User: My target is the flagellar assembly factor FliW from Paenibacillus, and my starting design is a 69-residue minibinder.

Target: MIISTSIWGDIEVNEKEVYRFEKGIPGFEETIEFVLLDQNEAPFYYLQSLQQKELSFVLVDPFIFYPEYEFELPDSETEELEIGSNLVVRSILTLHEQVENSTINLLAPLVFNPDNRQAKQVILHQTTYQTKHPLQPTKEDETIRSKEGE

Starting design: MEELFKRAGINLFLLAKRTDENGDEYVAYLNSDGLPDRIPADEISEEDRKELIKKGKKLLKKLKKKYLR

How does the binder sit?

Model: All structures and binding effects here come from computation rather than experiment. The binder's loop around F13 and L14 lies along the target strand spanning L55 to V58. Binder strand residues R18, A28 and L30 gather around target F28. The binder's second helix lays L60, L63 and Y67 across a largely hydrophobic target surface that includes F44, Y46, L95 and L135.

User: What is the impact of F5->M + R18->K + K57->Q on binding strength?

Model: Predicted strength is essentially unaffected, so the starting design remains the baseline. Position 5, in the first helix, has no steady contact either way. In the first strand, K18 gives up arginine's packing on target F28 and hydrogen bond to Q52, while Q57 in the second helix only grazes target I7. The old contacts appear dispensable here.

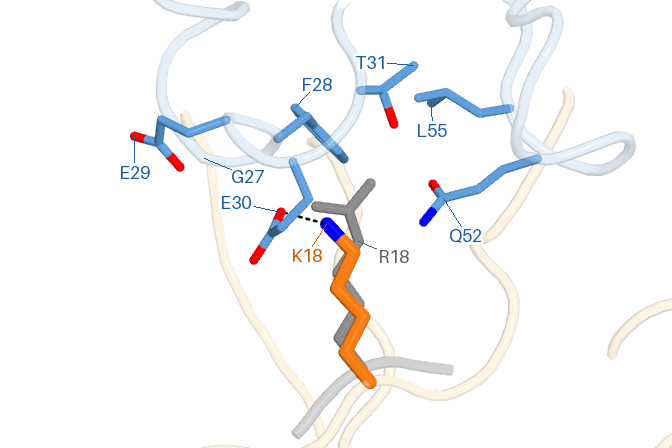
R18->K near target F28, E30 and Q52, with the old side chain gray, the new one orange and target residues blue. In every panel, a dashed line is a polar contact in that particular model; some don't hold up in repeat predictions, and the text doesn't count them.

User: Briefly, what is the expected effect of L12->I + Y67->L?

Model: No real effect is expected, and the baseline stays. Loop position 12 remains out of steady contact. L67 loses tyrosine's hydrogen bond to target Q136 but still covers F44, F65 and L135, suggesting that this patch doesn't require an aromatic ring.

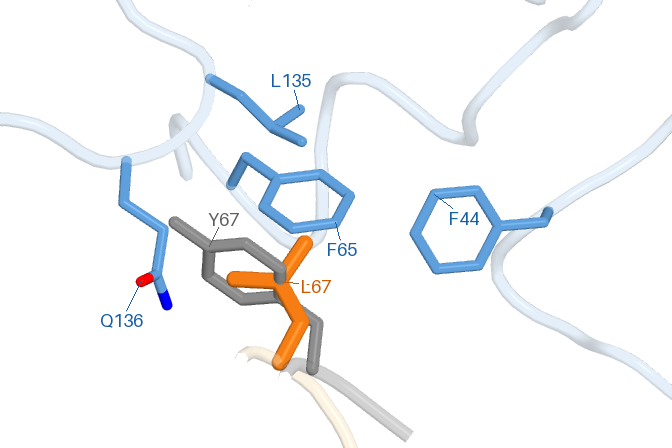
Y67->L beside target F44, F65, L135 and Q136.

User: My budget only covers mutants that improve binding. Does L14->S + L15->Q qualify?

Model: It qualifies; predicted binding goes up, and this becomes the baseline. S14 sheds leucine's packing against target F28 and L55, keeps F57 and forms a backbone hydrogen bond with S56. Where L15 only brushed target E54, Q15 pairs its backbone with E54 and L55. Binder A16 also settles against target F28. The gain plausibly comes from strand-like pairing, though neither substitution is tested alone.

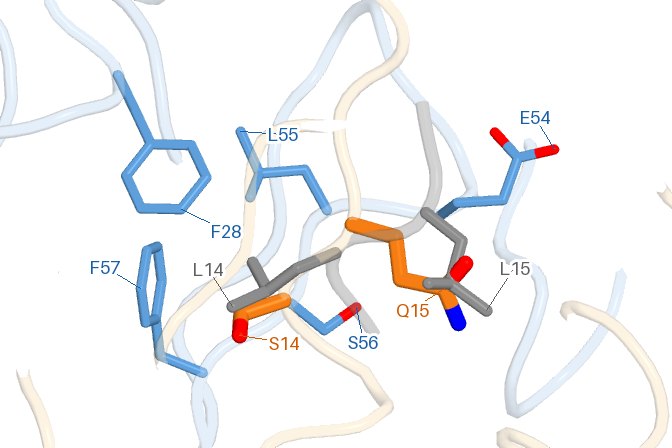
L14->S + L15->Q with target F28 and E54 through F57.

User: Should I10->P + Q15->P go into affinity maturation?

Model: No; it seems to undermine predicted binding, so it is dropped. In the loop, P10 keeps target L95 but loses H96. P15 loses the pairing with target E54 and L55, and binder S14 shifts its backbone bond from target S56 to E54. Proline has no backbone NH to donate, which could explain the disrupted pairing, but either substitution may contribute.

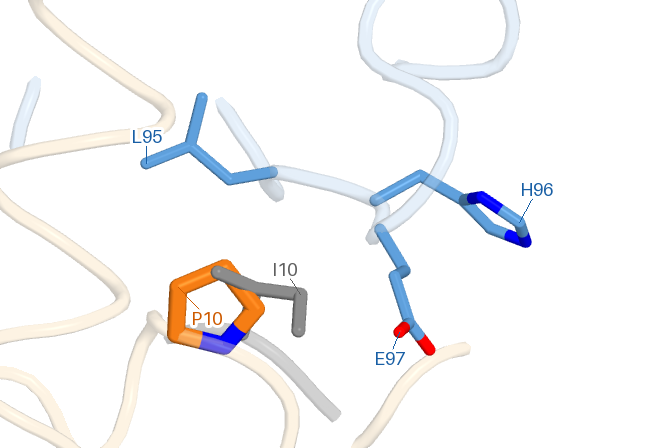
I10->P beside target L95, H96 and E97.

User: Would K55->L + Y67->H hurt how the binder sticks?

Model: No, the prediction shows no real effect, and the baseline holds. In the second helix, binder L55 forfeits lysine's salt bridge to target E97. H67 retains target F44, F65 and the hydrogen bond to Q136, exchanging L135 for P43. The salt bridge looks nonessential.

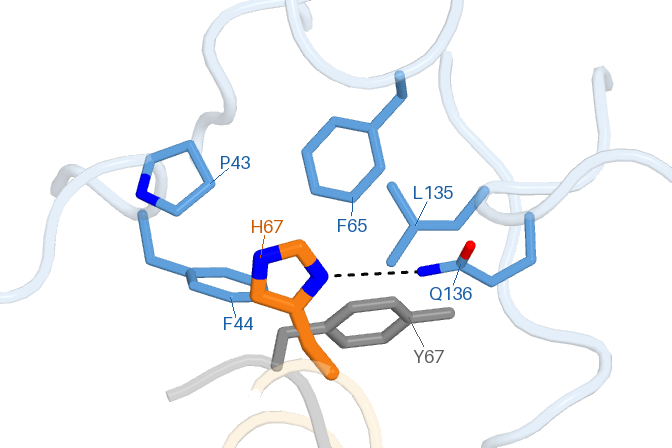
Y67->H among target P43, F44, F65, L135 and Q136.

User: Is binding preserved, improved or reduced following K62->L + Y67->H + L68->Y?

Model: Preserved, as modelled, so none is adopted. L62 touches target V99 as lysine did, and H67 trades target L135 and Q136 for P43. Just past the helix, Y68 keeps leucine's contact with target F44 and adds hydrogen bonds to the backbone of E41 and A42, with no evident net benefit.

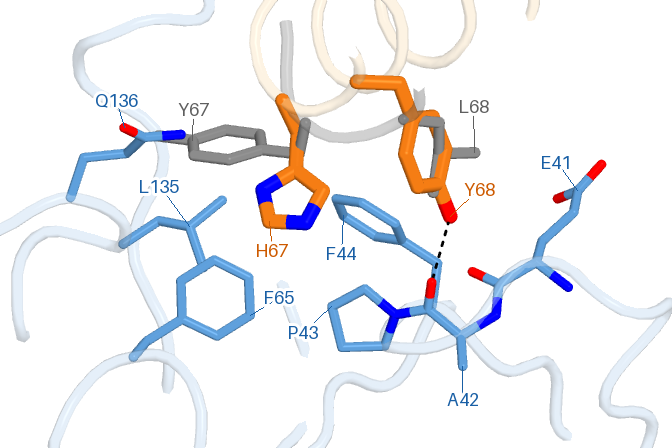
Y67->H + L68->Y near target E41 through F44 and F65.

User: What does R18->Q do to binding strength?

Model: Computed strength increases, and Q18 joins the baseline. Arginine had a salt bridge with target E30 and hydrogen bonds to T31 and Q52. Glutamine instead bonds to the backbone of target G27, E29 and E30 and rests against F28, while binder T19 gains a backbone hydrogen bond to target E30. A shorter, neutral side chain apparently suits this loop, despite its acidic residues.

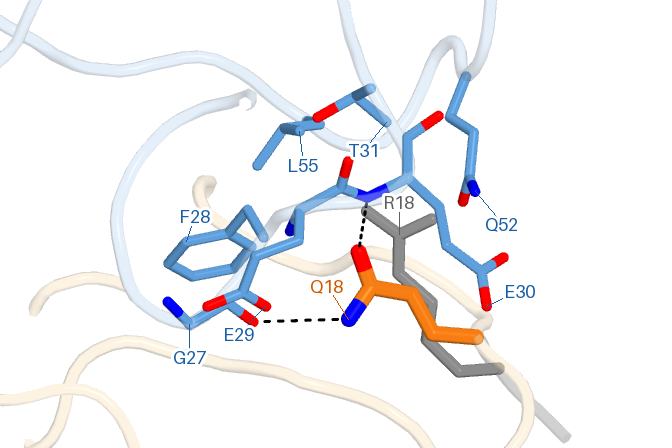
R18->Q beside target G27 through T31 and Q52.

User: What effect should I expect from L12->A + F13->L + R38->Y?

Model: It is expected to enhance binding, and all three carry forward. Neither position 12 nor position 38, in the third strand, has steady target contact before or after. L13 keeps target I7 and the backbone bond with S56, but loses phenylalanine's packing on S56, V58 and L95. The contacts don't explain this gain.

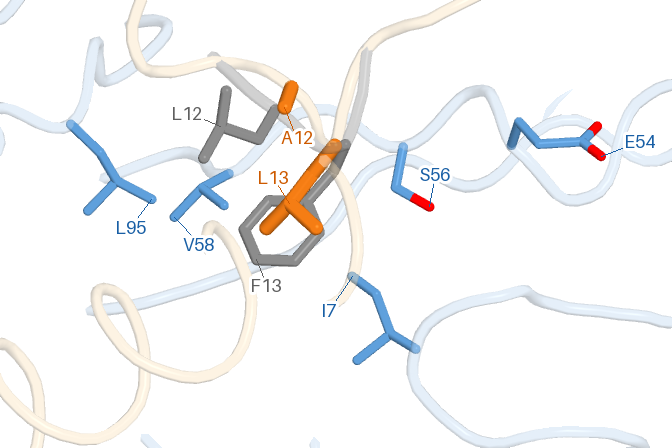
F13->L + L12->A with target I7, S56, V58 and L95.

User: Does L59->I + L60->P earn a place in a budget reserved for improvements?

Model: It doesn't; predicted binding falls sharply, and the baseline stays. Binder L59 lay against target E97 and V99, and L60 against Y46 and V58, but the mutant cannot be placed reliably on the target. Proline probably disrupts the second helix, although its effect isn't separated from isoleucine's.

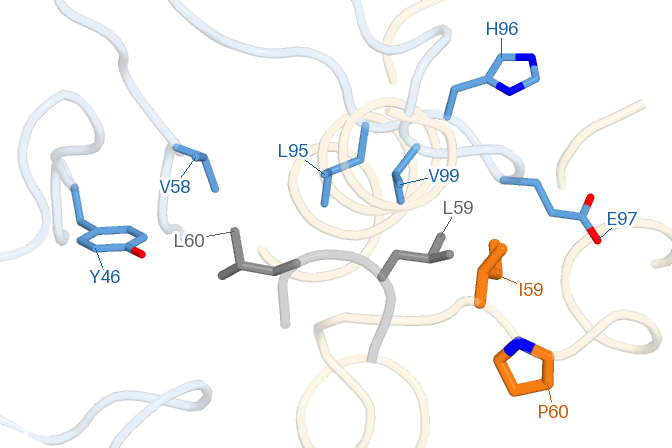
L59->I + L60->P laid onto the earlier design's pose, near target Y46, V58, E97 and V99.

User: Does L59->M belong in a maturation round?

Model: It is optional; modelled binding seems unaffected, so L59 stays. Methionine keeps target E97 but loses V99, and binder L63 and K64 lose their respective contacts with target L93 and Y46. This tolerance fits the idea that proline caused the previous mutant's drop.

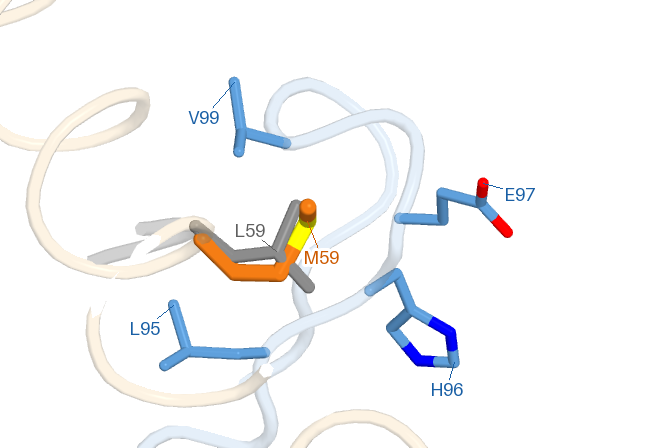
L59->M beside target L95, H96, E97 and V99.

User: Would binding suffer with N11->W + K17->R?

Model: No, little change is predicted, and neither is kept. Loop residue N11 hydrogen-bonds to target T94 and the backbone of L95, whereas tryptophan finds no lasting contact. In the first strand, R17 preserves the bond to target Q52, presumably because it uses the binder's backbone.

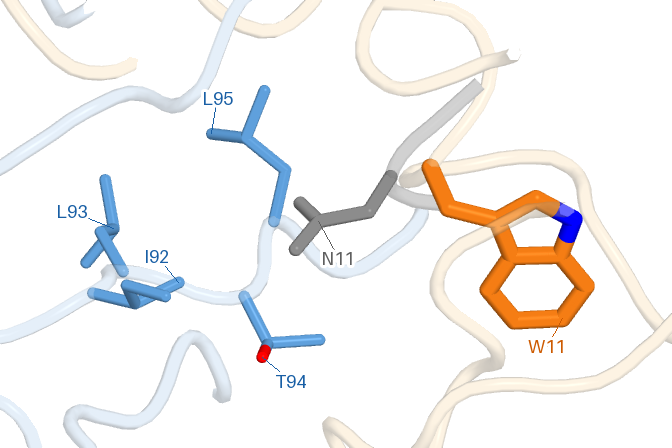
N11->W near target I92 through L95.

User: Does L13->F + A28->N + K57->L preserve, improve or reduce binding?

Model: It reduces predicted binding and is set aside. F13 regains target V58 and L95. In the second strand, N28 still touches target F28 and bonds to the backbone of G27, while binder Q18 loses its own bond there. L57 keeps touching target I7 but cannot make lysine's hydrogen bond. Competition for G27 is one possible cause, but the substitutions aren't separated.

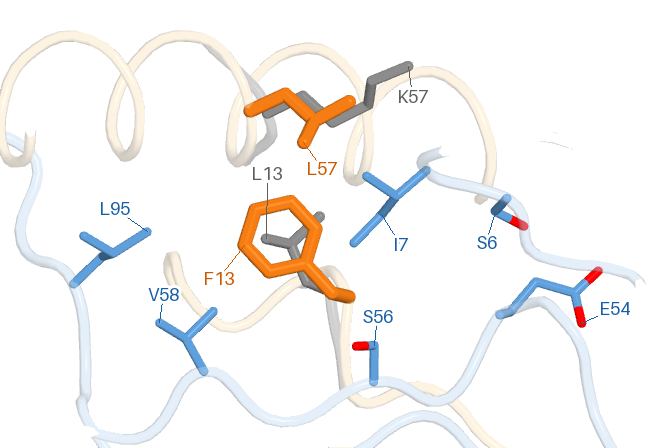
L13->F + K57->L with target I7, S56, V58 and L95.

User: How does A16->M + L59->R affect binding strength?

Model: Predicted strength decreases, leaving the baseline unchanged. In the first strand, A16 sits against target F28 and L55. Methionine also reaches T31 and Q52, but binder K17 loses its backbone bond to target Q52. R59 loses target V99, as the tolerated M59 did, so bulk at 16 or charge at 59 seems the likelier cause.

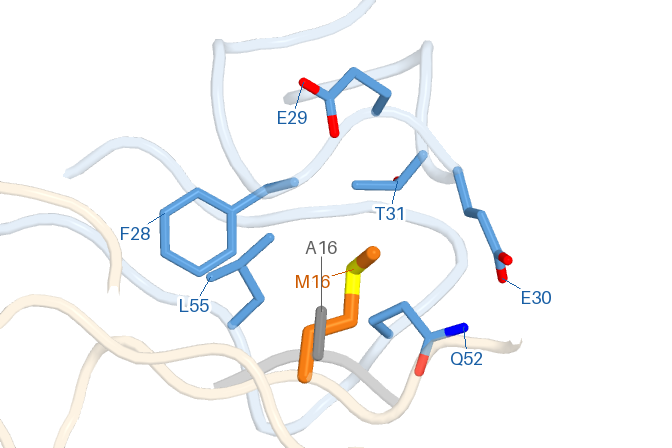
A16->M among target F28, T31, Q52 and L55.

User: In short, what is expected from A16->T?

Model: It is expected to diminish binding, so A16 stays. Threonine gains a hydrogen bond to target Q52 but leaves F28. Its neighbours Q15, K17 and Q18 lose bonds to target E54, Q52 and E29, respectively. This single substitution suggests that a side chain larger than alanine keeps the strand from seating closely, consistent with the methionine mutant.

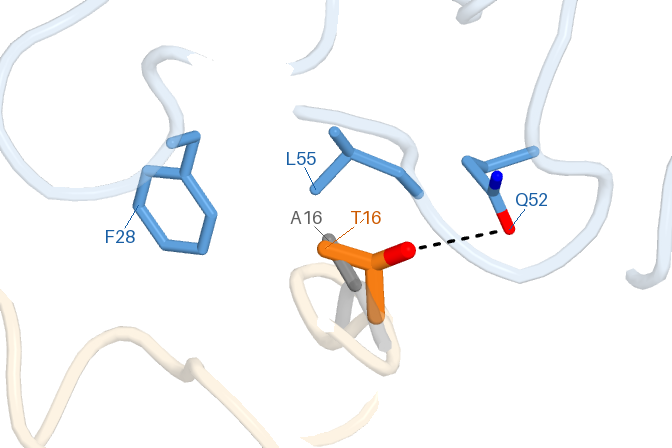
A16->T beside target F28, Q52 and L55.

User: If I fund only improvements, does K17->M + L63->A + K66->G qualify?

Model: It doesn't; computed binding goes down, and the baseline holds. M17 retains the backbone bond to target Q52. L63 nestled among target F44, L93, L95, V99 and L135, but alanine reaches only V99. G66 replaces a lysine that merely skimmed target E100. An emptied hydrophobic pocket is a plausible cause, though glycine may also loosen the helix.

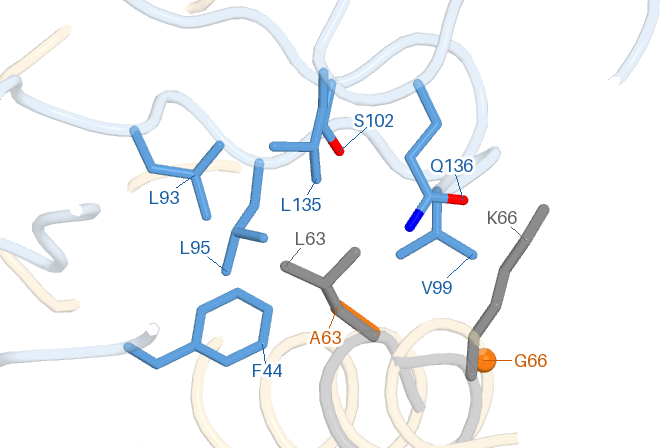
L63->A + K66->G near target F44, L93, L95, V99 and L135.

User: Should I include Q18->F in affinity maturation?

Model: It is optional; predicted binding is about level, and Q18 remains. Phenylalanine lies against target F28, E30 and T31 without glutamine's hydrogen bonds to the loop backbone. Packing may compensate, so those bonds don't appear essential.

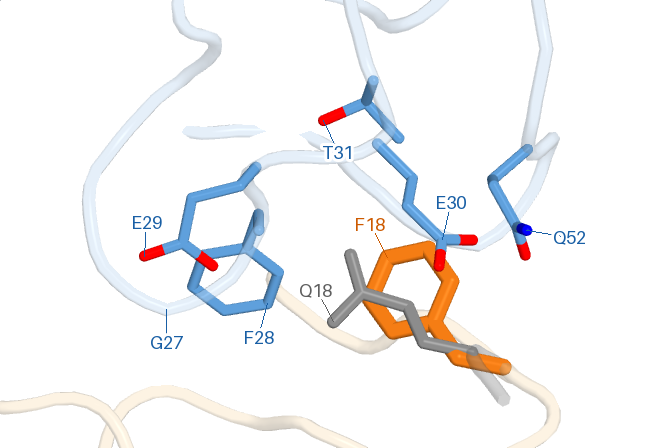
Q18->F beside target G27 through T31 and Q52.

User: Would S14->G + Q18->R hurt the binder's hold?

Model: Yes, it is predicted to hurt, so neither is kept. G14 bonds to the backbone of target S56 but loses serine's contact with F57. R18 forms a salt bridge with target E29 while giving up F28 and the bonds to the E29 and E30 backbone. This agrees with the earlier preference for glutamine over arginine, though glycine's flexibility may contribute.

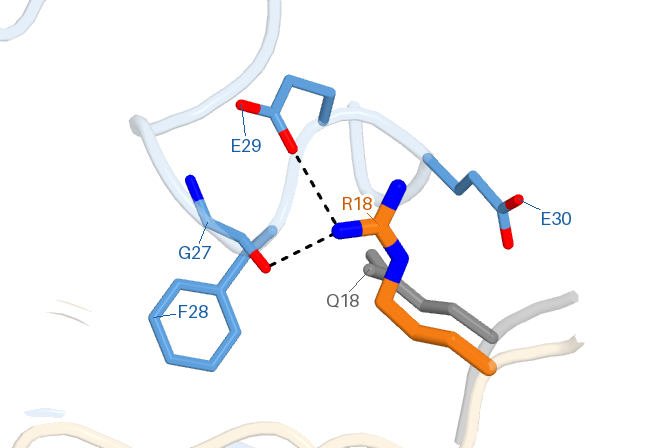
Q18->R with target G27, F28, E29 and E30.

User: After K17->R + R49->Y, is binding preserved, improved or reduced?

Model: Reduced, in the prediction, so the baseline stands. R17 keeps the backbone bond to target Q52, and Y49 in the second helix touches target E54 as arginine did. Binder E46 also no longer sits near the like-charged E54, so the contacts offer no clear explanation. Since R17 was tolerated earlier, losing positive charge at 49 is a tentative suspect.

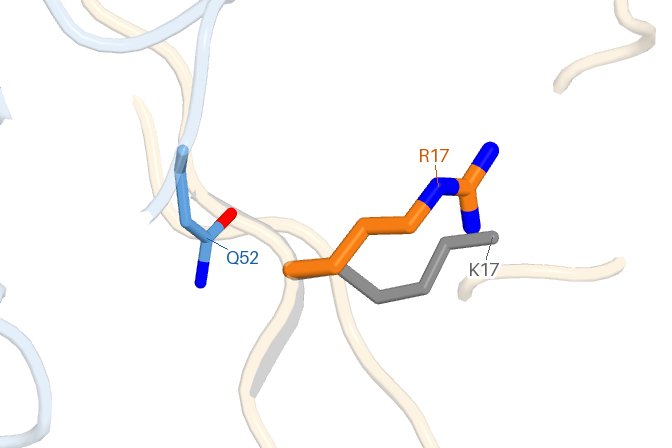
K17->R beside target Q52.

User: Which design comes out best, and what does this target want from a binder?

Model: The best carries L12->A + F13->L + L14->S + L15->Q + R18->Q + R38->Y. It is predicted to bind far better than the start, with a confidently modelled interface.

Final design: MEELFKRAGINALSQAKQTDENGDEYVAYLNSDGLPDYIPADEISEEDRKELIKKGKKLLKKLKKKYLR

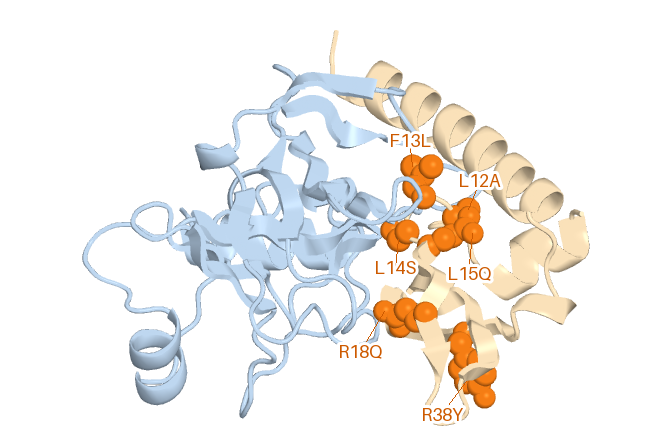
The whole final complex, with the target pale blue, the binder pale orange and side chains that differ from the start as orange spheres.

The predictions favor a binder whose residues 13 to 17 hydrogen-bond along target Q52 and E54 to S56, largely through the backbone. S14 with Q15 suits that arrangement, as does a small alanine at 16. At 18, they favor neutral glutamine, or about equally phenylalanine, against the target's F28 to E30 loop. Binder A28 and L30 add nonpolar contact with target F28. A12, L13 and Y38 are supported only as a group.

They also favor an intact second helix with hydrophobic side chains at 60, facing target Y46 and V58, and at 63, filling the pocket by F44 and L95. Arginine at 49 seems worth keeping, though the evidence for all three positions comes from combined substitutions. Binder positions 55, 62, 67 and 68 appear more permissive.

The changes to avoid, by these predictions, are extra bulk at 16, arginine at 18 and, probably, shrinking L63 or putting proline in the pairing strand or second helix.